An asparagine on a helix of the target lay at the center of this binding site, with a glutamate one turn away and a patch of hydrophobic side chains nearby. The target was a response regulatory domain-containing protein from the Cyanobacteriota/Melainabacteria group, and the binder was a nanobody, numbered here sequentially rather than by an antibody scheme. All structures and binding effects below are model predictions, and experiments might show something different.

Target sequence: MASILIIDDSAVQRVILRKILEKEGHDIIGDSSSGQDAIKLYKETKPDIVILDIVLYDANGIAILDELMNYDKQANVIMCSCTALRNVIAESIQLGAKGFMVKPVKSHLLLKTINKIMETNKSINESKNIS

Starting nanobody: QVQLVESGGGLVQAGGSLRLSCAASGRTDSLKYMGWFRQAPGKEREFVAAIRLGLGLTYYADSVKGRFTISRDNAKNTVYLQMNSLKPEDTAVYYCAAVGDPLVDIDIPSEYDYWGQGTQVTVSS

Co-folded model of the target and the binder:
């Protein structure tokens, strides 16, 4: 189970994501259509994962990713986009995104990515306890 | 409000090398991508290479991978295209281009806001 913040300006997309994630027992602890709200909502909700749309009506999702990673180096951000432009994917990964998904989002790929992130976080914590 | 000036073109034998330069001036701090396109006679302008300013990520057309290298010198606001193992089919006018929007398709000429005048590269067999 992960706590999830959704930033996407499509109400239909937010409903689709919510249905996929809640069916699998994940908790949507915030959602917004506004990229300018993203850092504020991140601070308030402290989510395990952020699902962030690249193109938002009020913001550039790549810039929001950069701001989030500068605020919290441990933030787990999955980018979401209508297109799979190679340069946008490469920039997202270099800035610290943990995943990149192309709309329409396939539920099995989203859930697999979330599970991988949560498993990695568990492994990191176990390594710190050993050392 | 951005000016691009290419240099370094010329005539070279097949298998040879050339280095193109593109000097940017004006309000260059807003630029996100700089790159190179080329246009052979009777053909459309095609993507050659691009570099993400700041992050340094580089991108190449399949036809030039392994032969061409794009690089930059931030101190001089200059982008270079090192062209090695040149072939006659590399003959074209080479254009420098730049854009401030990071969410563009870097392969597409119409996505770029600023263009240089072009420099001729001729590769003889």
């Amino acid at each position: 189970m992960a706590s999830i913040l959704i930033i996407d300006d499509s109400a239909v997309q937010r409903v689709i994501l919510r249905k996929i994630l809640e069916k699998e027992g994940h908790d949507i602890i915030g959602d917004s259509s506004s990229g300018q709200d993203a850092i504020k909502l991140y601070k308030e909700t402290k989510p395990d994962i952020v699902i962030l749309d690249i193109v938002l009506y009020d913001a550039n999702g790549i810039a929001i990713l950069d701001e989030l990673m500068n605020y919290d180096k441990q933030a787990n951000v999955i980018m979401c986009s209508c297109t799979a432009l190679r340069n946008v994917i490469a920039e997202s990964i270099q800035l610290g995104a943990k995943g990149f998904m192309v709309k329409p989002v396939k539920s099995h790929l989203l859930l697999k990515t979330i599970n991988k992130i949560m498993e990695t976080n568990k492994s990191i914590n176990e390594s710190k306890n050993i050392s | 409000q951005v000016q691009l000036v290419e240099s370094g073109g010329g005539l070279v034998q097949a298998g040879g090398s050339l280095r193109l330069s593109c000097a940017a001036s004006g309000r260059t701090d807003s630029l996100k991508y700089m790159g190179w396109f080329r246009q052979a006679p009777g053909k459309e302008r095609e993507f050659v290479a691009a570099i993400r300013l700041g992050l340094g990520l580089t991108y190449y057309a399949d036809s030039v991978k392994g032969r061409f290298t794009i690089s930059r010198d931030n101190a001089k606001n200059t982008v270079y295209l090192q062209m090695n193992s040149l072939k006659p089919e590399d003959t074209a006018v080479y254009y420098c281009a730049a854009v401030g929007d990071p969410l563009v398709d870097i392969d597409i000429p119409s996505e770029y806001d600023y263009w240089g005048q072009g420099t001729q590269v001729t590769v003889s067999s």

That asparagine, Asn87, initially met all three binding loops of the nanobody, through Tyr33 in CDR1, Tyr59 in CDR2, and Val104 and Ile106 in CDR3. The nanobody's Arg52 and Asp107 formed salt bridges with the target's Glu91 and Arg86, respectively. Mutations below are always in the nanobody, and each design was built on, and compared with, the best design so far.

Tyr33→Ile + Asp107→Ala made a poorer predicted binder. Tyr33 had packed against and hydrogen-bonded to the target's Asn87, while Asp107, in CDR3, had paired with Arg86. Neither new side chain can make such polar interactions, which may explain the result, though the design could not be placed reliably on the target. It was set aside.

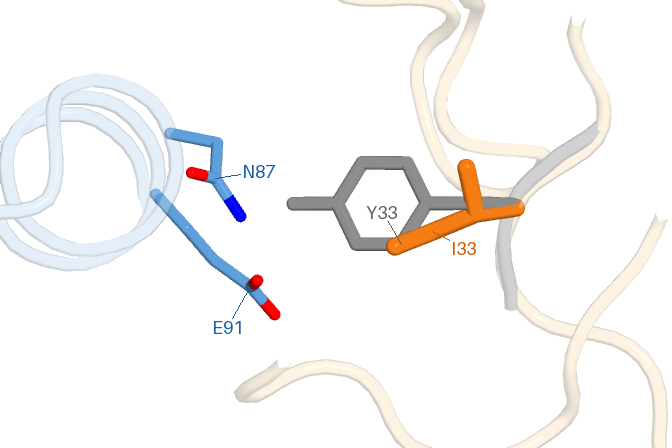
Tyr33→Ile overlaid on the earlier pose near Asn87 and Glu91, with the old side chain gray, the new one orange and target residues blue. Each close-up shows one of several predicted models, with close polar atoms joined by dashes; the text goes by what most predictions agree on, which may be fewer bonds.

With Tyr33→Gln + Leu55→Ser, computed binding went down. Glutamine can hydrogen-bond but lacks the ring that had rested on the target's Asn87. In CDR2, serine offers little of the surface that Leu55 had laid against the target's Glu91. Lost packing was a plausible cause, but the binding arrangement was too uncertain to check, and neither mutation was kept.

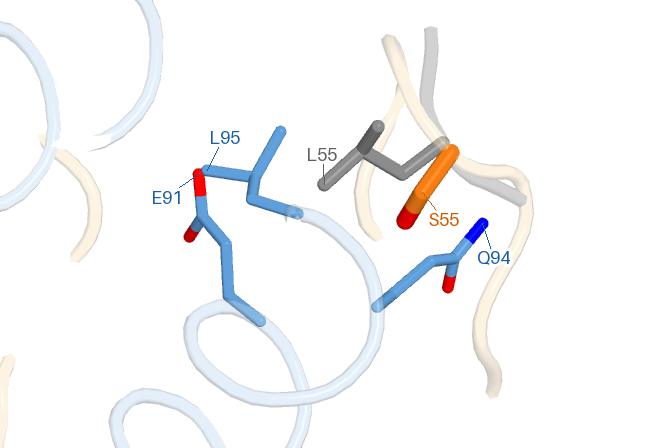
Leu55→Ser overlaid on the earlier pose, beside the target's Glu91, Gln94 and Leu95.

The modelled interface deteriorated with Val104→Ser + Asp105→Leu, both in CDR3. Val104 had hydrogen-bonded to the target's Asn87 through its backbone, and Asp105 had rested on Leu85. Serine keeps the same backbone atoms, and leucine seems a reasonable neighbor for Leu85, so the old contacts offered no clear explanation. No dependable pose emerged, and the starting design stayed in place.

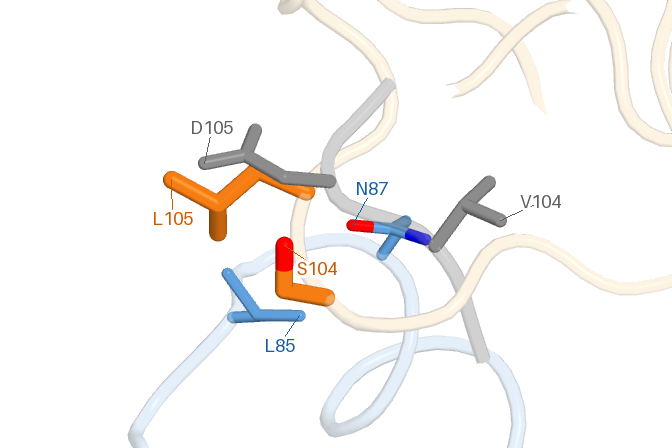
Val104→Ser + Asp105→Leu overlaid on the earlier pose, with the target's Leu85 and Asn87.

Tyr59→Ser + Leu103→Ile lowered computed binding. Tyr59 had lain against the target's Asn87, and Leu103, in CDR3, against Ile54, Asn60 and Val88. Shrinking a ring to serine is a bigger change than moving leucine's branch point, but with the nanobody's position unresolved, the two effects could not be separated. The pair was dropped.

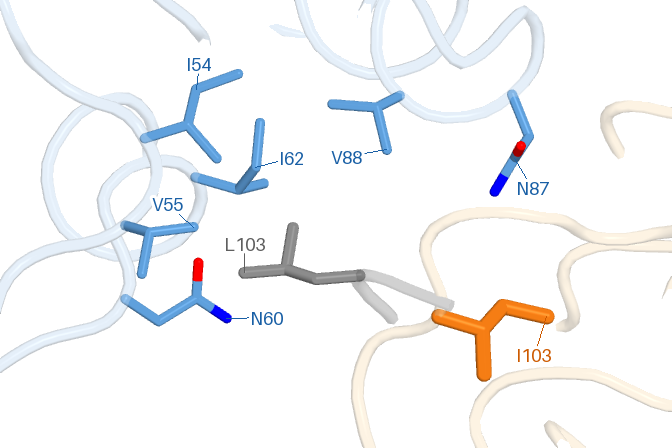
Leu103→Ile overlaid on the earlier pose, among target residues including Ile54, Asn60 and Val88.

Pro102→Tyr + Val104→Ile gave a better predicted binder. In CDR3, Pro102 had only grazed the target. Tyrosine reached the helix bearing Ile62, Ala63 and Asp66, packed against them and hydrogen-bonded to Asp66, while its backbone bonded to Asn60. A ring tipped with a hydroxyl suits such a mixture of nonpolar and acidic groups. Ile104 kept the backbone bond to Asn87 and added packing on the target's Val55 and Asn60.

Elsewhere, the nanobody's Tyr33 lost its hydrogen bond to Asn87, and both it and Tyr59 gained contact with Glu91. Leu55 left Glu91 and exchanged its backbone bond to Gln94 for packing there. This became the best design so far.

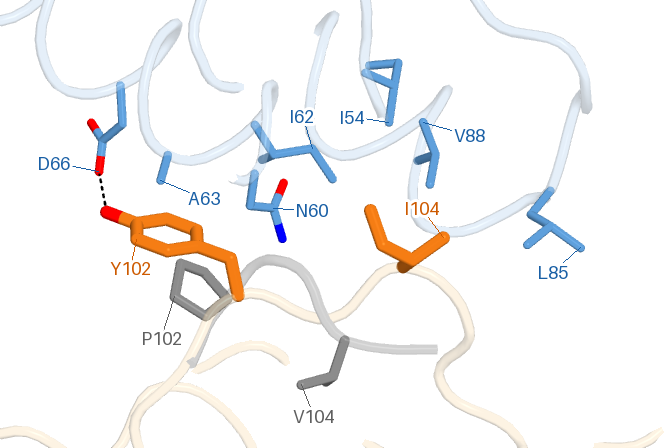
Pro102→Tyr + Val104→Ile, with the old binder overlaid on the new pose, near target residues including Asn60, Ile62, Ala63 and Asp66.

Computed binding fell sharply with Leu55→Thr + Ile104→Phe. Leu55 had been touching the target's Gln94 and Leu95, and threonine is shorter and more polar. Phenylalanine may have been too bulky for the space Ile104 filled beside the target's Val55 and Asn60. Both ideas remained inferences, since the modelled placement was unreliable, and the pair was discarded.

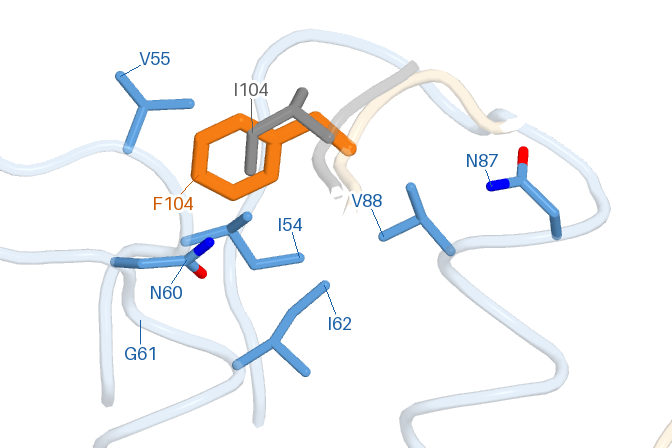
Ile104→Phe among target residues including Ile54, Val55, Asn60 and Asn87.

Leu57→Trp + Leu103→Ile improved the modelled interface greatly. In CDR2, Leu57 had covered the target's Ala90 and Glu91, and the broad tryptophan ring extended that coverage to Gln94. Position 103 kept the backbone bond to Asn87 that it had by then acquired. The nanobody's Tyr102 gained packing on Glu91 and Leu95, while Tyr33 and Tyr59 lost contacts with Glu91, and a backbone bond to the target's Arg86 passed from Tyr60 to Thr58.

Wider coverage of the helix probably helped, although tryptophan was not tested alone. Isoleucine at 103, part of an earlier setback, was evidently acceptable in this setting. Both mutations were carried forward.

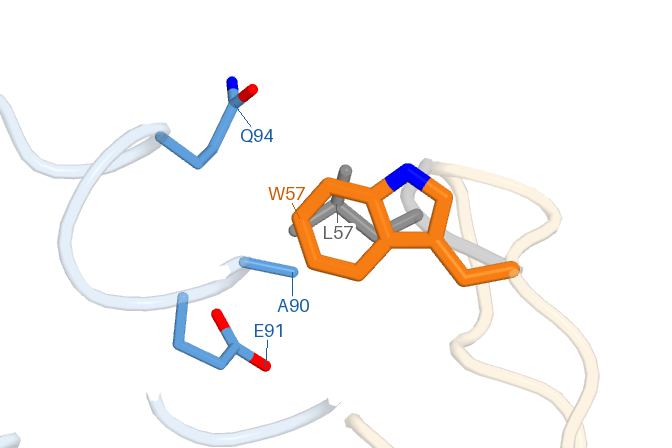
Leu57→Trp against the target's Ala90, Glu91 and Gln94.

Computed binding went up with Leu55→Phe + Ile108→Arg. Phenylalanine lay against the target's Gln94 as leucine had, perhaps offering a flatter face to the amide. Position 108, in CDR3, made no lasting contact before or after, and the nanobody's Thr58 lost its bond to Arg86. The contacts did not account for the gain, but this became the best design so far.

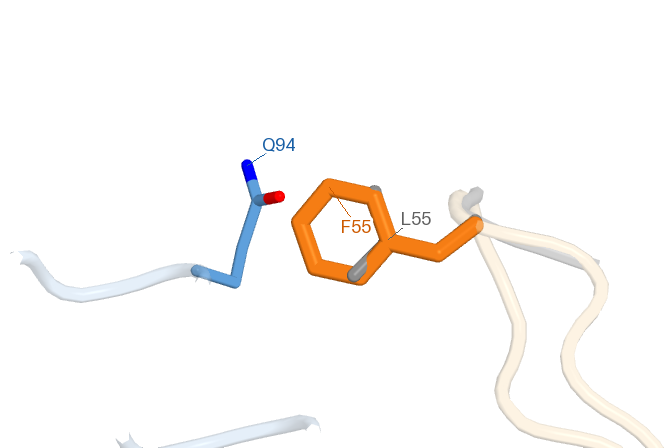
Leu55→Phe beside the target's Gln94.

Phe55→Ala + Tyr102→Asn produced a far poorer predicted binder. Alanine removed the ring that had met the target's Gln94. Asparagine was probably too small to span the surface Tyr102 had covered, from Ile62, Ala63 and Asp66 across to Glu91 and Leu95. The model settled on no trustworthy arrangement, and both rings were retained.

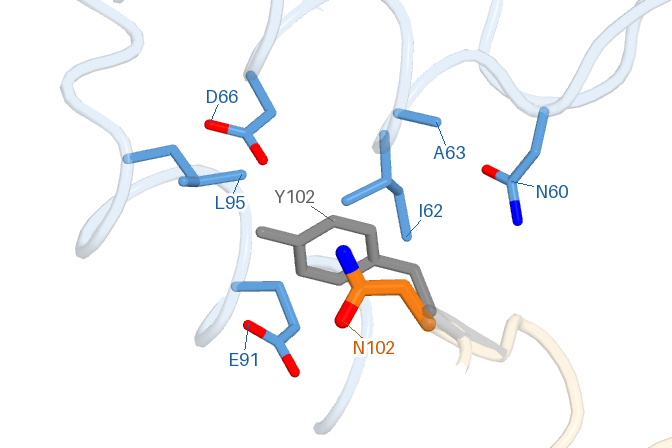
Tyr102→Asn overlaid on the earlier pose, with the target's Asn60, Ile62, Ala63, Asp66, Glu91 and Leu95.

The modelled interface improved with Gly56→Asp + Asp105→Phe. Position 56, in CDR2, had no steady partner on the target in either form. Asp105 had by now only brushed Leu85, whereas phenylalanine packed on both Val55 and Leu85 of the target. Replacing a charge with a ring beside these hydrophobic residues was the likelier source of the gain, though leucine at 105 had earlier been part of a poorer design. Both mutations were kept.

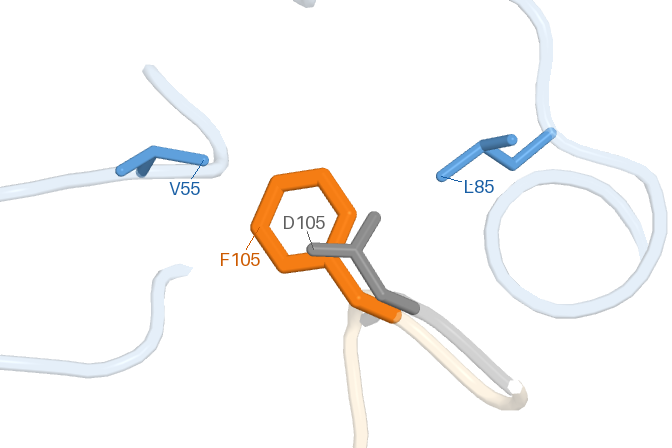
Asp105→Phe next to the target's Val55 and Leu85.

With Tyr102→Asn + Ile103→Arg, computed binding dropped steeply. Asparagine again removed the ring that bridged two target helices. Arginine also put a long, charged side chain at a position whose backbone had bonded to the target's Asn87. Either could have disturbed CDR3, but the pose was too doubtful to tell, and the design was abandoned.

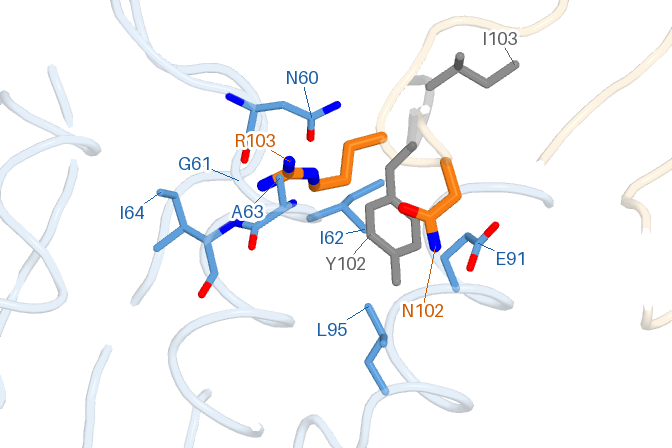
Tyr102→Asn + Ile103→Arg overlaid on the earlier pose, near target residues including Asn60, Ile62, Glu91 and Leu95.

Tyr59→Pro + Phe105→Tyr made the modelled interface deteriorate badly. Tyr59 had packed on the target's Arg86 and Asn87, and proline made no stable contact. Tyr105 still touched Leu85 but lost Val55, perhaps because its hydroxyl suited that nonpolar spot poorly. The nanobody's Trp57 also moved from Glu91 and Gln94 toward Arg86 and Asn87, suggesting that CDR2 had shifted. Neither mutation was adopted.

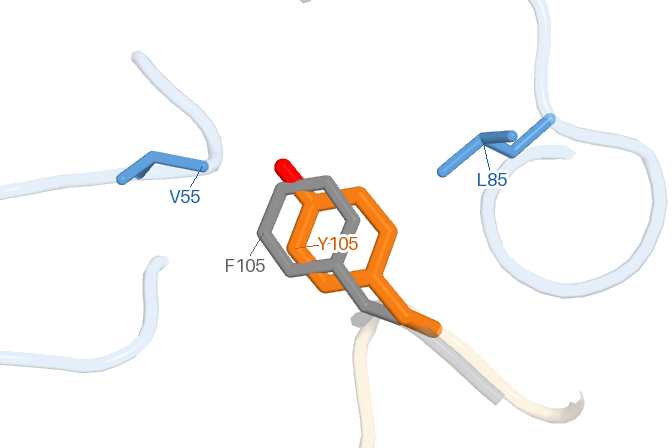
Phe105→Tyr with the target's Val55 and Leu85.

A much poorer predicted binder came from Phe55→Leu + Tyr102→Thr, and it could not be positioned with confidence. Leucine at 55 had served in earlier designs, so suspicion fell mainly on threonine, which lacks tyrosine's reach toward the target's Asp66 and Leu95. The best design so far was unchanged.

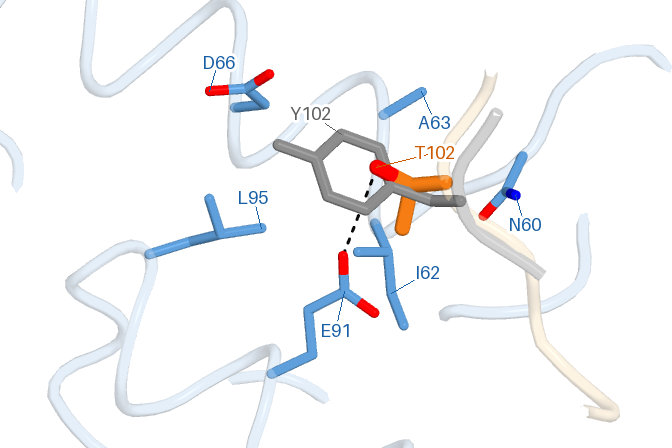
Tyr102→Thr near the target's Asn60, Ile62, Ala63, Asp66, Glu91 and Leu95.

Tyr33→Asn + Ile103→Val brought computed binding down. Tyr33 had come to hydrogen-bond with the target's Glu91, and the shorter asparagine found no steady partner. The nanobody's Arg52 also lost its packing on Glu91. Val103 preserved the backbone bond to Asn87, so the looser hold on Glu91 seemed the more likely cause. The pair was left behind.

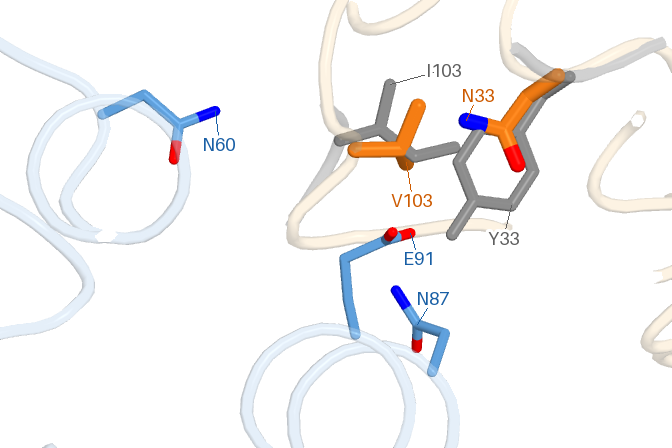
Tyr33→Asn + Ile103→Val with the target's Asn60, Asn87 and Glu91.

The modelled interface deteriorated with Trp57→Arg + Phe105→Trp. Arginine touched only the target's Ala90, giving up Glu91 and Gln94, and formed no salt bridge despite the nearby glutamate. Trp105 met Val55 and Leu85 just as phenylalanine had. The contacts therefore pointed to lost coverage at 57, and neither mutation was kept.

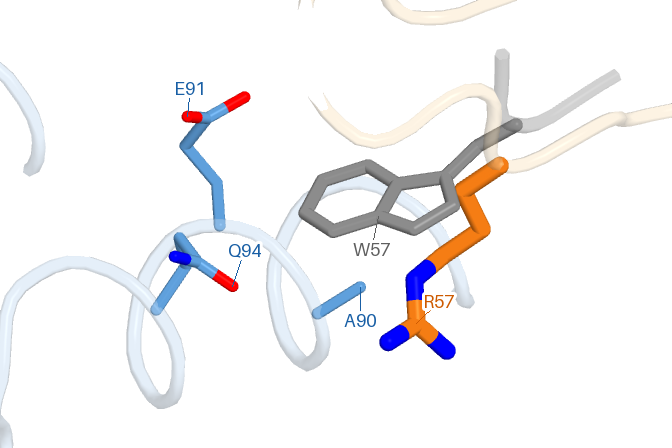
Trp57→Arg beside the target's Ala90, Glu91 and Gln94.

The best design overall carried Leu55→Phe + Gly56→Asp + Leu57→Trp + Pro102→Tyr + Leu103→Ile + Val104→Ile + Asp105→Phe + Ile108→Arg. It was a far better predicted binder than the start, with a confidently modelled interface.

Final nanobody: QVQLVESGGGLVQAGGSLRLSCAASGRTDSLKYMGWFRQAPGKEREFVAAIRLGFDWTYYADSVKGRFTISRDNAKNTVYLQMNSLKPEDTAVYYCAAVGDYIIFIDRPSEYDYWGQGTQVTVSS

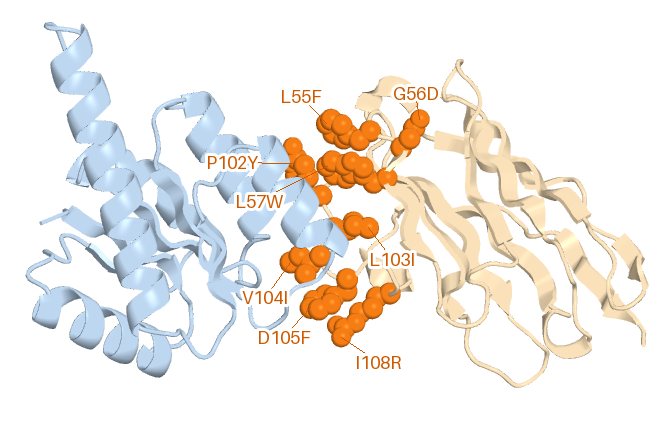
The final complex, with the target pale blue, the nanobody pale orange and the side chains that differ from the start as orange spheres.

For this target, the predictions favored a CDR3 with tyrosine at 102, spanning Ile62, Ala63, Glu91 and Leu95 and hydrogen-bonding to Asp66. They favored isoleucines at 103 and 104, whose backbones held Asn87, and a nonpolar ring at 105 against the target's Val55 and Leu85. The nanobody's Ile106 and Tyr59 also packed around Asn87. Along that helix, the preferred design laid aromatic rings at 55 and 57 over the stretch from Ala90 to Gln94, and held Glu91 with Tyr33 and Arg52. Positions 56 and 108 had no evident role at the interface.

Because mutations came in pairs, the warnings are tentative. The predictions disfavored designs with smaller side chains at 33, 59 or 102, alanine or small polar residues at 55, arginine at 57 or 103, serine or phenylalanine at 104, or tyrosine at 105.